Designing a nanobody against holo-[acyl-carrier-protein] synthase

The target is holo-[acyl-carrier-protein] synthase from Leptospiraceae, the enzyme that attaches a phosphopantetheine arm to acyl carrier protein.

Target sequence: MKIRVGNDLIENSRISEVYTKFGKKFLEKVFTEIEIDYCLGKKDPIPHLAARFCCKEAFIKAIDLPDGVALDFREIELTGNHFGKKYIKLTGKADFYFREQGFEEITVSITHTENYANAVILLYGKES

The site is mostly helical. It combines a hydrophobic surface, including Ile10, Ile15, Val18, Phe22, Phe26, Phe53 and Phe73, with the basic residues Arg14, Lys21, Lys25 and Lys29.

Starting nanobody sequence: QVQLQESGGGLVQPGGSLRLSCAASGSISGFFIMGWYRQAPGKQRELVAAILRIGVTSYADSVKGRFTISRDNAKNTVYLQMNSLKPEDTAVYYCTAGTLATSPKYWGQGTQVTVSS

Predicted starting complex, target first:
């Protein structure tokens, strides 16, 4: 059994500062349309955006990319609804490296408070 | 440990141009945010420009249209092209870098830019 873990924690205020400074281009370059629509539908979008940012960073920490390889953050999408199961949808290079390294399953857990957001990702696979 | 090394400062006449460079070295690959601050004598340090790894930029109002920030992610290097320089741009310019959670965490030693006749 091959298992990798990634974890990321961020202050929600850091997301709000970057969003204020860089505007909607920040959102569009980091988040998918599905993620943006979900988060901006909330009374306070910032903790939800921060949690999704944490998902992307947690995946990158878990996947151990080759030198010089950078992923488009939008290739790592948190999807599902807040009443149901959350899961990570991978596309592009993110999906390629996930499968190339022999991973088969991905599990995610997110949480946020007024001040912080956190994501944990586990990657599972068989030894190649 | 991370080290930031600025270069490209100097003396220039009003209306002139300078290009600042800042290379990051050390054990950390890539920074999510890099940028430039400046501090004139007797004034507080102020943000001049910032750039995300994803290429999105932000500028202080006083430099919009005159300054351009860019970065080369492969070299961990950030640049500031300064055009149409004015005497009020005279300051020590500091390179910065960090993650989203920690920026600005690392600071260069500063490079002097002087705009004078």
């Amino acid at each position: 059994m091959k298992i990798r873990v990634g974890n990321d924690l961020i202050e929600n205020s850091r997301i709000s500062e970057v969003y204020t400074k860089f505007g909607k281009k920040f959102l569009e370059k980091v988040f998918t349309e599905i993620e943006i629509d979900y988060c901006l539908g909330k009374k306070d979008p910032i903790p939800h955006l921060a949690a999704r940012f944490c998902c992307k960073e947690a995946f990158i920490k878990a996947i151990d990319l080759p030198d010089g390889v950078a992923l488009d953050f939008r290739e790592i999408e948190l999807t599902g609804n807040h009443f149901g199961k959350k899961y990570i949808k991978l596309t592009g290079k993110a999906d390629f490296y996930f499968r190339e390294q022999g991973f088969e399953e991905i599990t995610v857990s997110i949480t946020h408070t007024e001040n912080y957001a956190n994501a944990v990702i586990l990657l599972y696979g068989k030894e190649s | 440990q991370v080290q930031l090394q600025e270069s490209g400062g100097g003396l220039v006449q009003p209306g002139g141009s300078l290009r600042l460079s800042c290379a990051a070295s050390g054990s950390i690959s890539g920074f999510f945010i890099m940028g430039w601050y400046r501090q004139a004598p007797g004034k507080q340090r102020e943000l001049v420009a910032a750039i995300l790894r994803i290429g999105v930029t932000s500028y202080a109002d006083s430099v919009k249209g005159r300054f351009t920030i860019s970065r080369d992610n492969a070299k961990n290097t950030v640049y500031l092209q300064m055009n149409s320089l004015k005497p009020e741009d005279t300051a020590v310019y500091y390179c910065t870098a960090g993650t989203l959670a920690t920026s600005p965490k690392y600071w260069g030693q500063g490079t002097q830019v002087t705009v004078s006749s």

Residues are numbered sequentially along each chain, not by an antibody scheme. At the start, the binder's Phe32 in CDR1 lies against target Phe26, Phe53 and Phe73, while CDR2 covers the stretch from Lys21 to Lys29. In CDR3, binder Leu100 sits among target Ile10, Ile15, Val18 and Phe53.

All structures and effects on binding here are computed predictions, plausible but never measured. Each mutant is made from, and compared with, the best design so far, called the reference.

1. What happens when the binder's CDR1 takes the substitution isoleucine 33 to valine? The mutant is expected to be a weaker binder, so isoleucine stays. Ile33 only grazes target Val18, yet with one methyl group fewer the nanobody can no longer be placed reliably. So faint a contact hardly explains this; the side chain may instead support the shape of the binding loops.

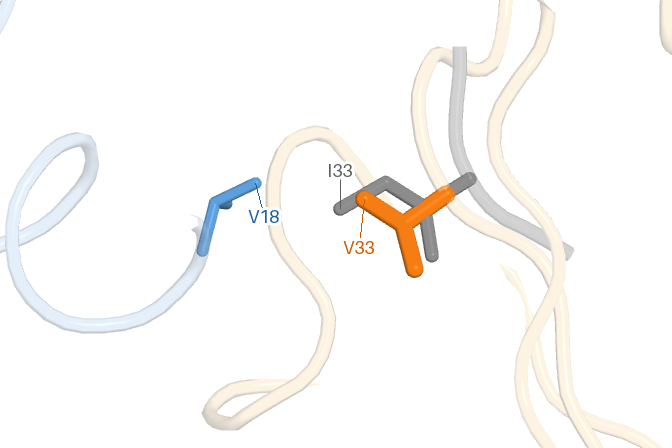
Isoleucine 33 to valine is shown near target Val18, with the old side chain in gray, the new one in orange and the target residue in blue. Here and below, any dashes link polar atoms that lie close in one sampled model; the text counts only contacts that most of the models share.

2. How does isoleucine 54 to leucine, in CDR2, affect the design? Predicted affinity is essentially unchanged, and the reference keeps Ile54. Both side chains rest against target Lys29, so moving the branch point within a side chain of the same size appears to offer nothing new.

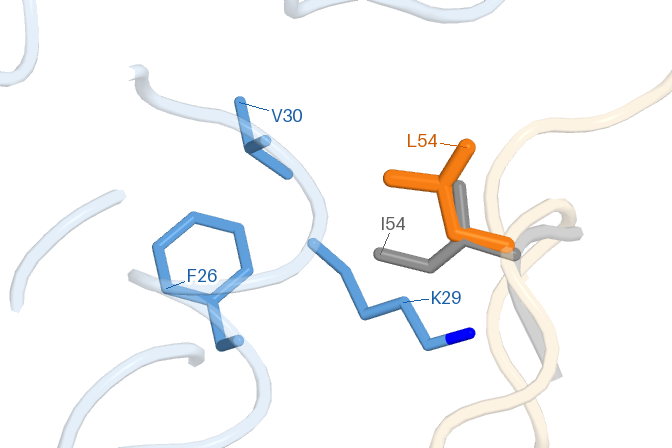
Isoleucine 54 to leucine is shown with target Phe26, Lys29 and Val30.

3. What follows from changing serine 103 to glycine in CDR3? The mutant is about level with the reference by the score and is not adopted. The backbone of Ser103 forms a hydrogen bond to target Arg14, whereas glycine only brushes that residue. Binder Leu100 gains contact with Arg14, which may offset the loss.

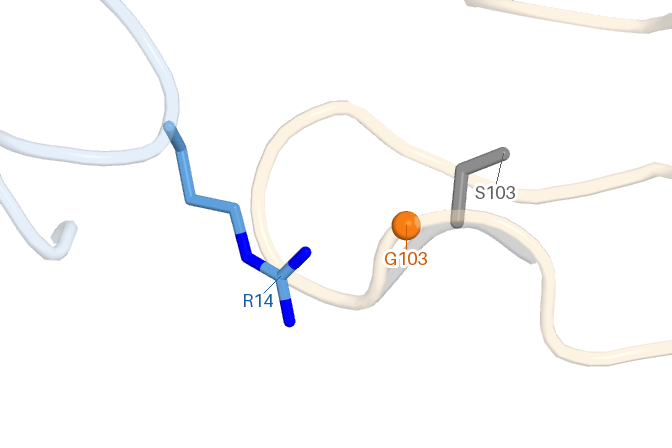
Serine 103 to glycine is shown beside target Arg14.

4. How does the binder respond to serine 58 to proline in CDR2? This substitution is expected to reduce affinity greatly, and it is dropped. Serine lies against target Lys21 and Phe22 and forms a hydrogen bond to the Lys21 backbone, while the mutant has no dependable binding position. Proline removes the hydroxyl and constrains the backbone, which may distort this part of CDR2.

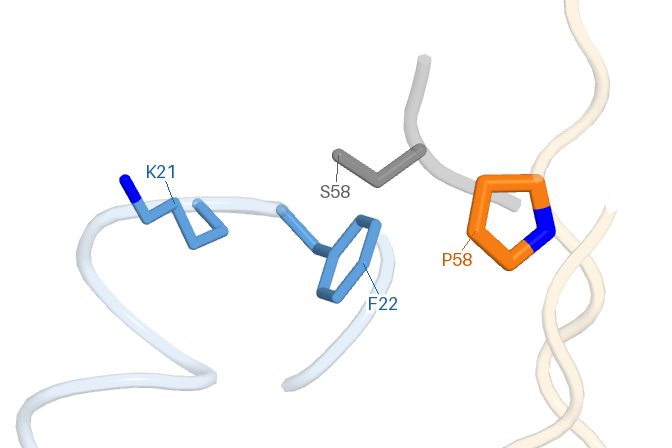
Serine 58 to proline is shown with target Lys21 and Phe22.

5. What does serine 103 to glutamate do in CDR3? The modelled interface deteriorates, and serine remains. The reference has a backbone hydrogen bond from this position to target Arg14, but the mutant's placement is too uncertain to assign contacts. Although glutamate could in principle pair with arginine, the longer, charged side chain may fit poorly here.

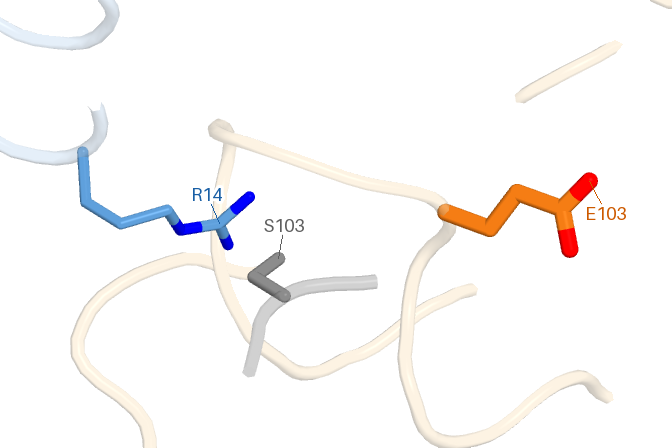
Serine 103 to glutamate is shown near target Arg14, with the mutant laid onto the reference's pose.

6. What is the effect of isoleucine 33 to asparagine in CDR1? The mutant is far inferior by the score and is set aside. Isoleucine's light touch on target Val18 gives way to a complex that cannot be modelled with confidence. Together with the valine result, this suggests that the position needs hydrophobic bulk, with a polar amide costing more than a shorter hydrocarbon.

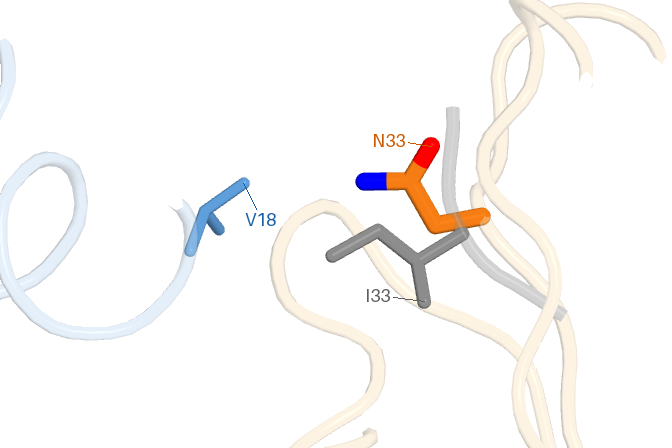
Isoleucine 33 to asparagine is shown near target Val18, with the mutant superimposed on the reference's pose.

7. How does leucine 52 to threonine, in CDR2, fare? A much weaker binder is expected, so leucine is retained. Leu52 nestles against target Phe22 and Phe26, whereas the threonine mutant finds no convincing position on the target. A shorter, partly polar side chain probably cannot cover these aromatic rings as well.

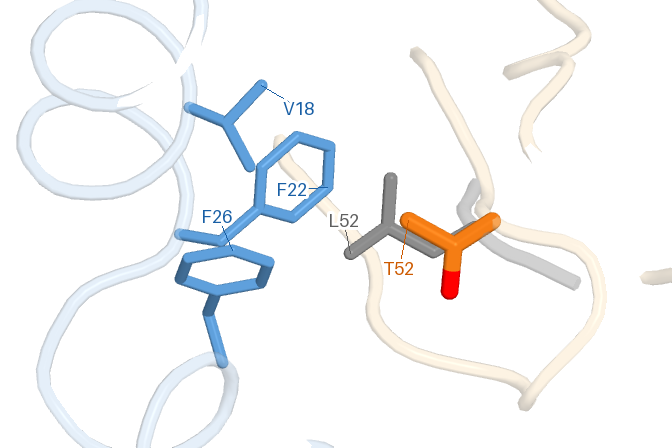
Leucine 52 to threonine is shown with target Val18, Phe22 and Phe26, with the mutant laid onto the reference's pose.

8. What comes of isoleucine 54 to valine in CDR2? The substitution is expected to enhance affinity, and this mutant becomes the reference. Valine keeps isoleucine's contact with target Lys29 and adds one with Val30. Since leucine makes little difference here, a likely reading is that the smaller side chain lets the loop settle more snugly against the helix.

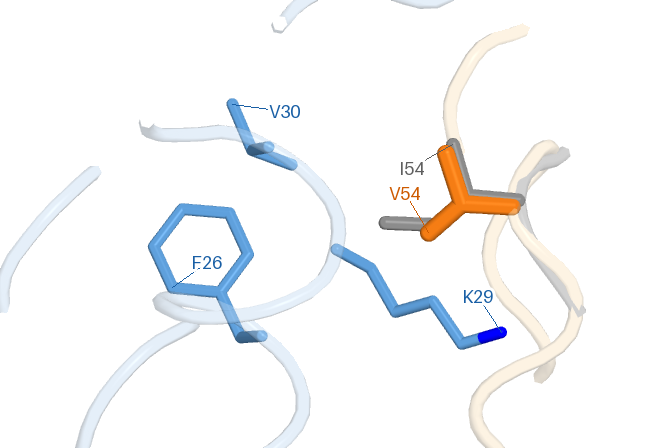
Isoleucine 54 to valine is shown with target Phe26, Lys29 and Val30.

9. Where does serine 103 to proline, in CDR3, leave the design? It is inferior by the score, and the reference stands. The backbone hydrogen bond to target Arg14 is replaced by a marginal contact. Glycine also loses that bond without a net penalty, so proline's rigid ring may be the real difficulty.

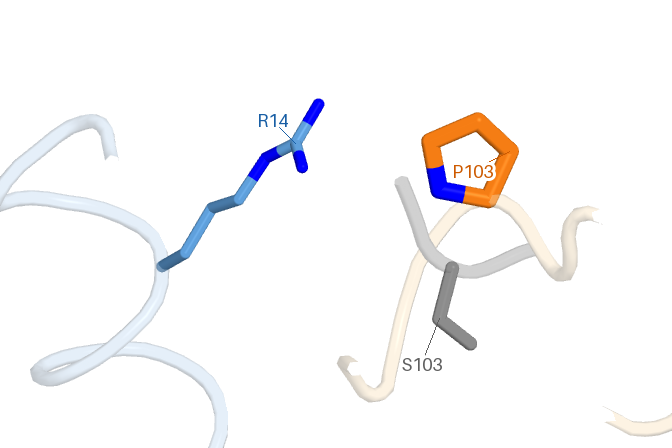
Serine 103 to proline is shown beside target Arg14.

10. What changes with threonine 102 to serine in CDR3? The modelled interface is about as good as before, and threonine stays. Thr102 has no consistent contact with the target, and serine merely skims target Arg14, so the missing methyl group seems to matter little.

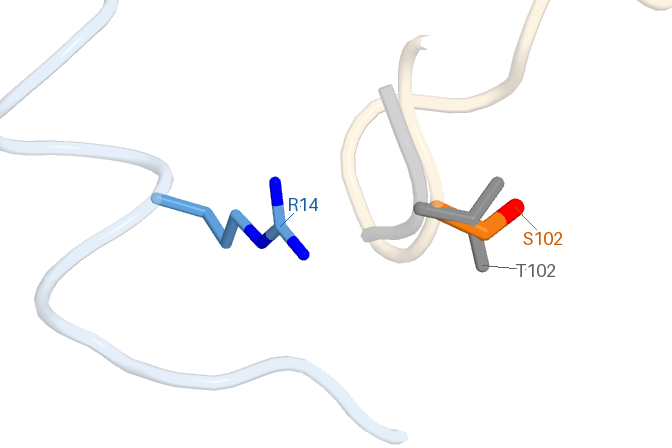
Threonine 102 to serine is shown near target Arg14.

11. How does arginine 53 to leucine, in CDR2, compare with the reference? The modelled interface improves, and Leu53 is carried forward alongside Val54. Arginine forms a salt bridge with target Glu57 and leans on Phe73; leucine keeps only the Phe73 contact. The salt bridge may not repay the cost of confining a long, charged side chain beside a hydrophobic surface.

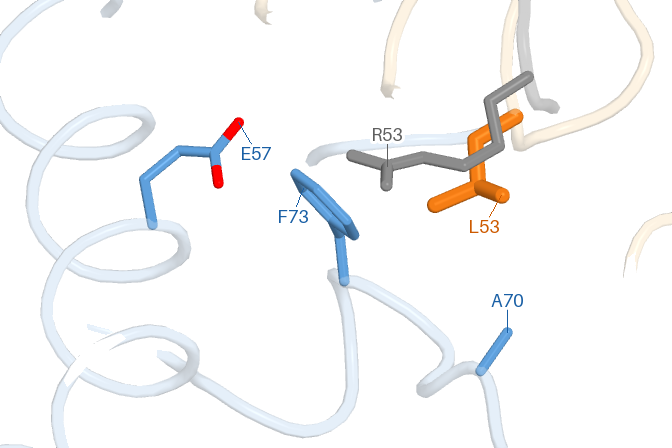
Arginine 53 to leucine is shown with target Glu57, Ala70 and Phe73.

12. With Leu53 now in the binder, what does threonine 102 to serine do? Expected affinity again holds steady, and the substitution is not kept. Serine lightly touches target Arg14, where threonine has no stable contact. Elsewhere, binder Phe32 loses contact with target Val30, and binder Ala101 with target Ile10, apparently at little cost.

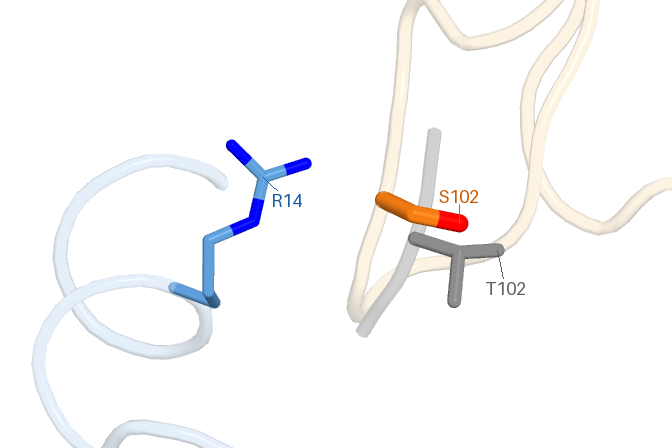
The substitution of threonine 102 to serine is drawn with target Arg14.

13. What results from serine 58 to glycine in CDR2? The change is expected to reduce affinity, so serine remains. In the current reference, Ser58 rests on target Lys21 and Phe22 without its earlier hydrogen bond, and glycine scarcely reaches either residue. Removing the side chain probably sacrifices useful contact surface and may loosen the backbone.

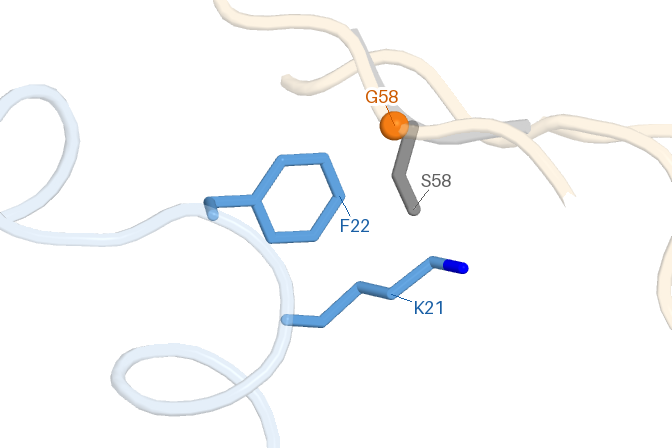
Serine 58 to glycine is shown with target Lys21 and Phe22.

14. What about serine 58 to asparagine? The two designs are comparable by the score, leaving the reference as it is. Asparagine preserves the contacts with target Lys21 and Phe22 and adds a hydrogen bond to the Lys21 backbone. That bond may only make up for the ones the polar groups would otherwise form with water.

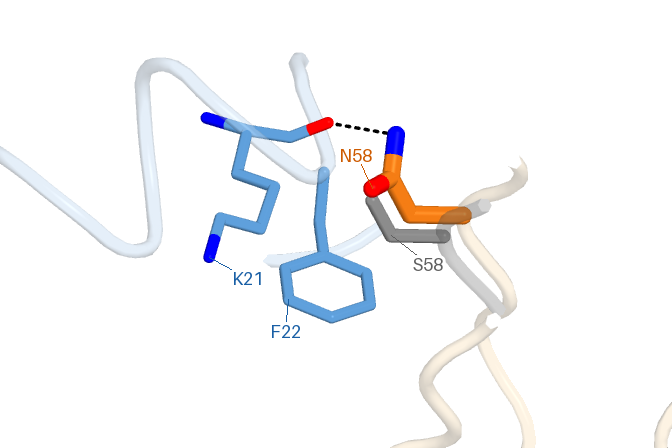
Serine 58 to asparagine is shown beside target Lys21 and Phe22.

15. How does serine 58 to tyrosine turn out? This mutant is expected to be a stronger binder and takes over as the reference. Tyrosine meets the same target residues as serine, Lys21 and Phe22, so the gain involves no new partner. Its broad ring plausibly covers more of the lysine's hydrocarbon stem and the neighbouring phenylalanine.

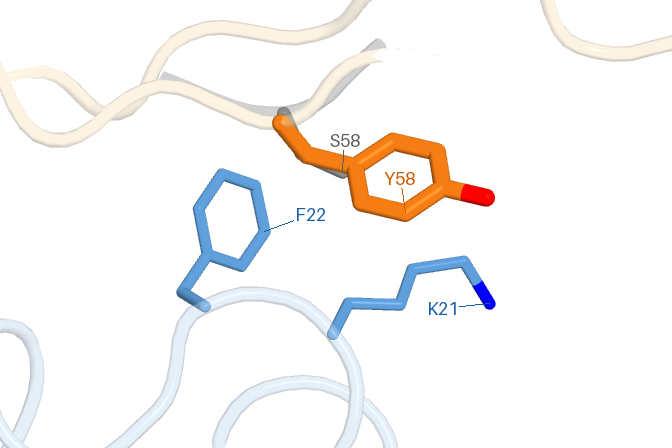
Serine 58 to tyrosine is shown with target Lys21 and Phe22.

16. What happens when serine 29 to leucine in CDR1 is combined with leucine 53 to serine in CDR2? The double mutant is superior by the score, and both substitutions are kept. Ser29 only grazes target Ile60, whereas Leu29 lies against Gly68 in a target loop. Leu53 by now makes just a glancing contact with target Phe73, as does the serine replacing it. Binder Val54 also gains contact with Phe73, while binder Leu100 loses contact with target Phe26. The loops may have shifted into a better fit, but neither substitution is tested alone, so neither can take the credit.

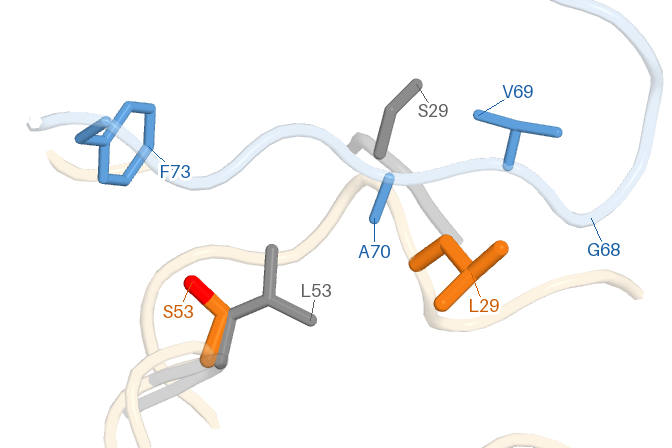
Serine 29 to leucine and leucine 53 to serine are shown with target Gly68, Val69, Ala70 and Phe73, with the old binder laid onto the new pose.

This last mutant is the best design overall, differing from the start by Leu29, Ser53, Val54 and Tyr58. It is expected to be a far stronger binder than the starting nanobody, and its interface is predicted with confidence.

Final nanobody sequence: QVQLQESGGGLVQPGGSLRLSCAASGSILGFFIMGWYRQAPGKQRELVAAILSVGVTYYADSVKGRFTISRDNAKNTVYLQMNSLKPEDTAVYYCTAGTLATSPKYWGQGTQVTVSS

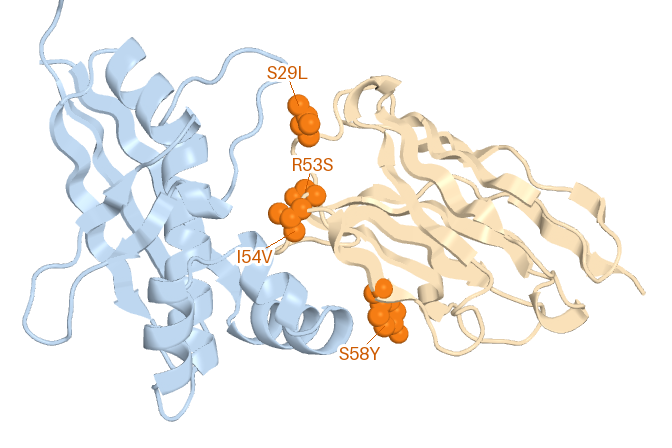
The final complex is shown with the target in pale blue, the binder in pale orange and the side chains that differ from the start as orange spheres.

The predictions favor a binder that covers this site with hydrophobic side chains. Binder Phe32 meets target Phe26, Val30, Phe53 and Phe73; binder Leu52 covers target Val18, Phe22 and Phe26; and binder Leu100 contacts target Ile10, Arg14, Ile15, Val18 and Phe53. The binder's Leu47, Ala50 and Val56 extend the interface over target Lys21, Phe22, Lys25 and Lys29. Of these binder positions only 52 is varied, so the case for the others rests on modelled contacts.

Around that core, the preferred binder has a compact valine at 54, an aromatic tyrosine at 58, isoleucine at 33 and a small residue at 103. Leucine at 29 and serine at 53 are favored as a pair, and position 53 does not need a salt bridge. The predictions argue against a shorter or polar side chain at 33, threonine at 52, glycine or proline at 58, and glutamate or proline at 103. Despite the site's charged residues, well-fitted nonpolar contact appears to count for more than an added hydrogen bond or a matching charge.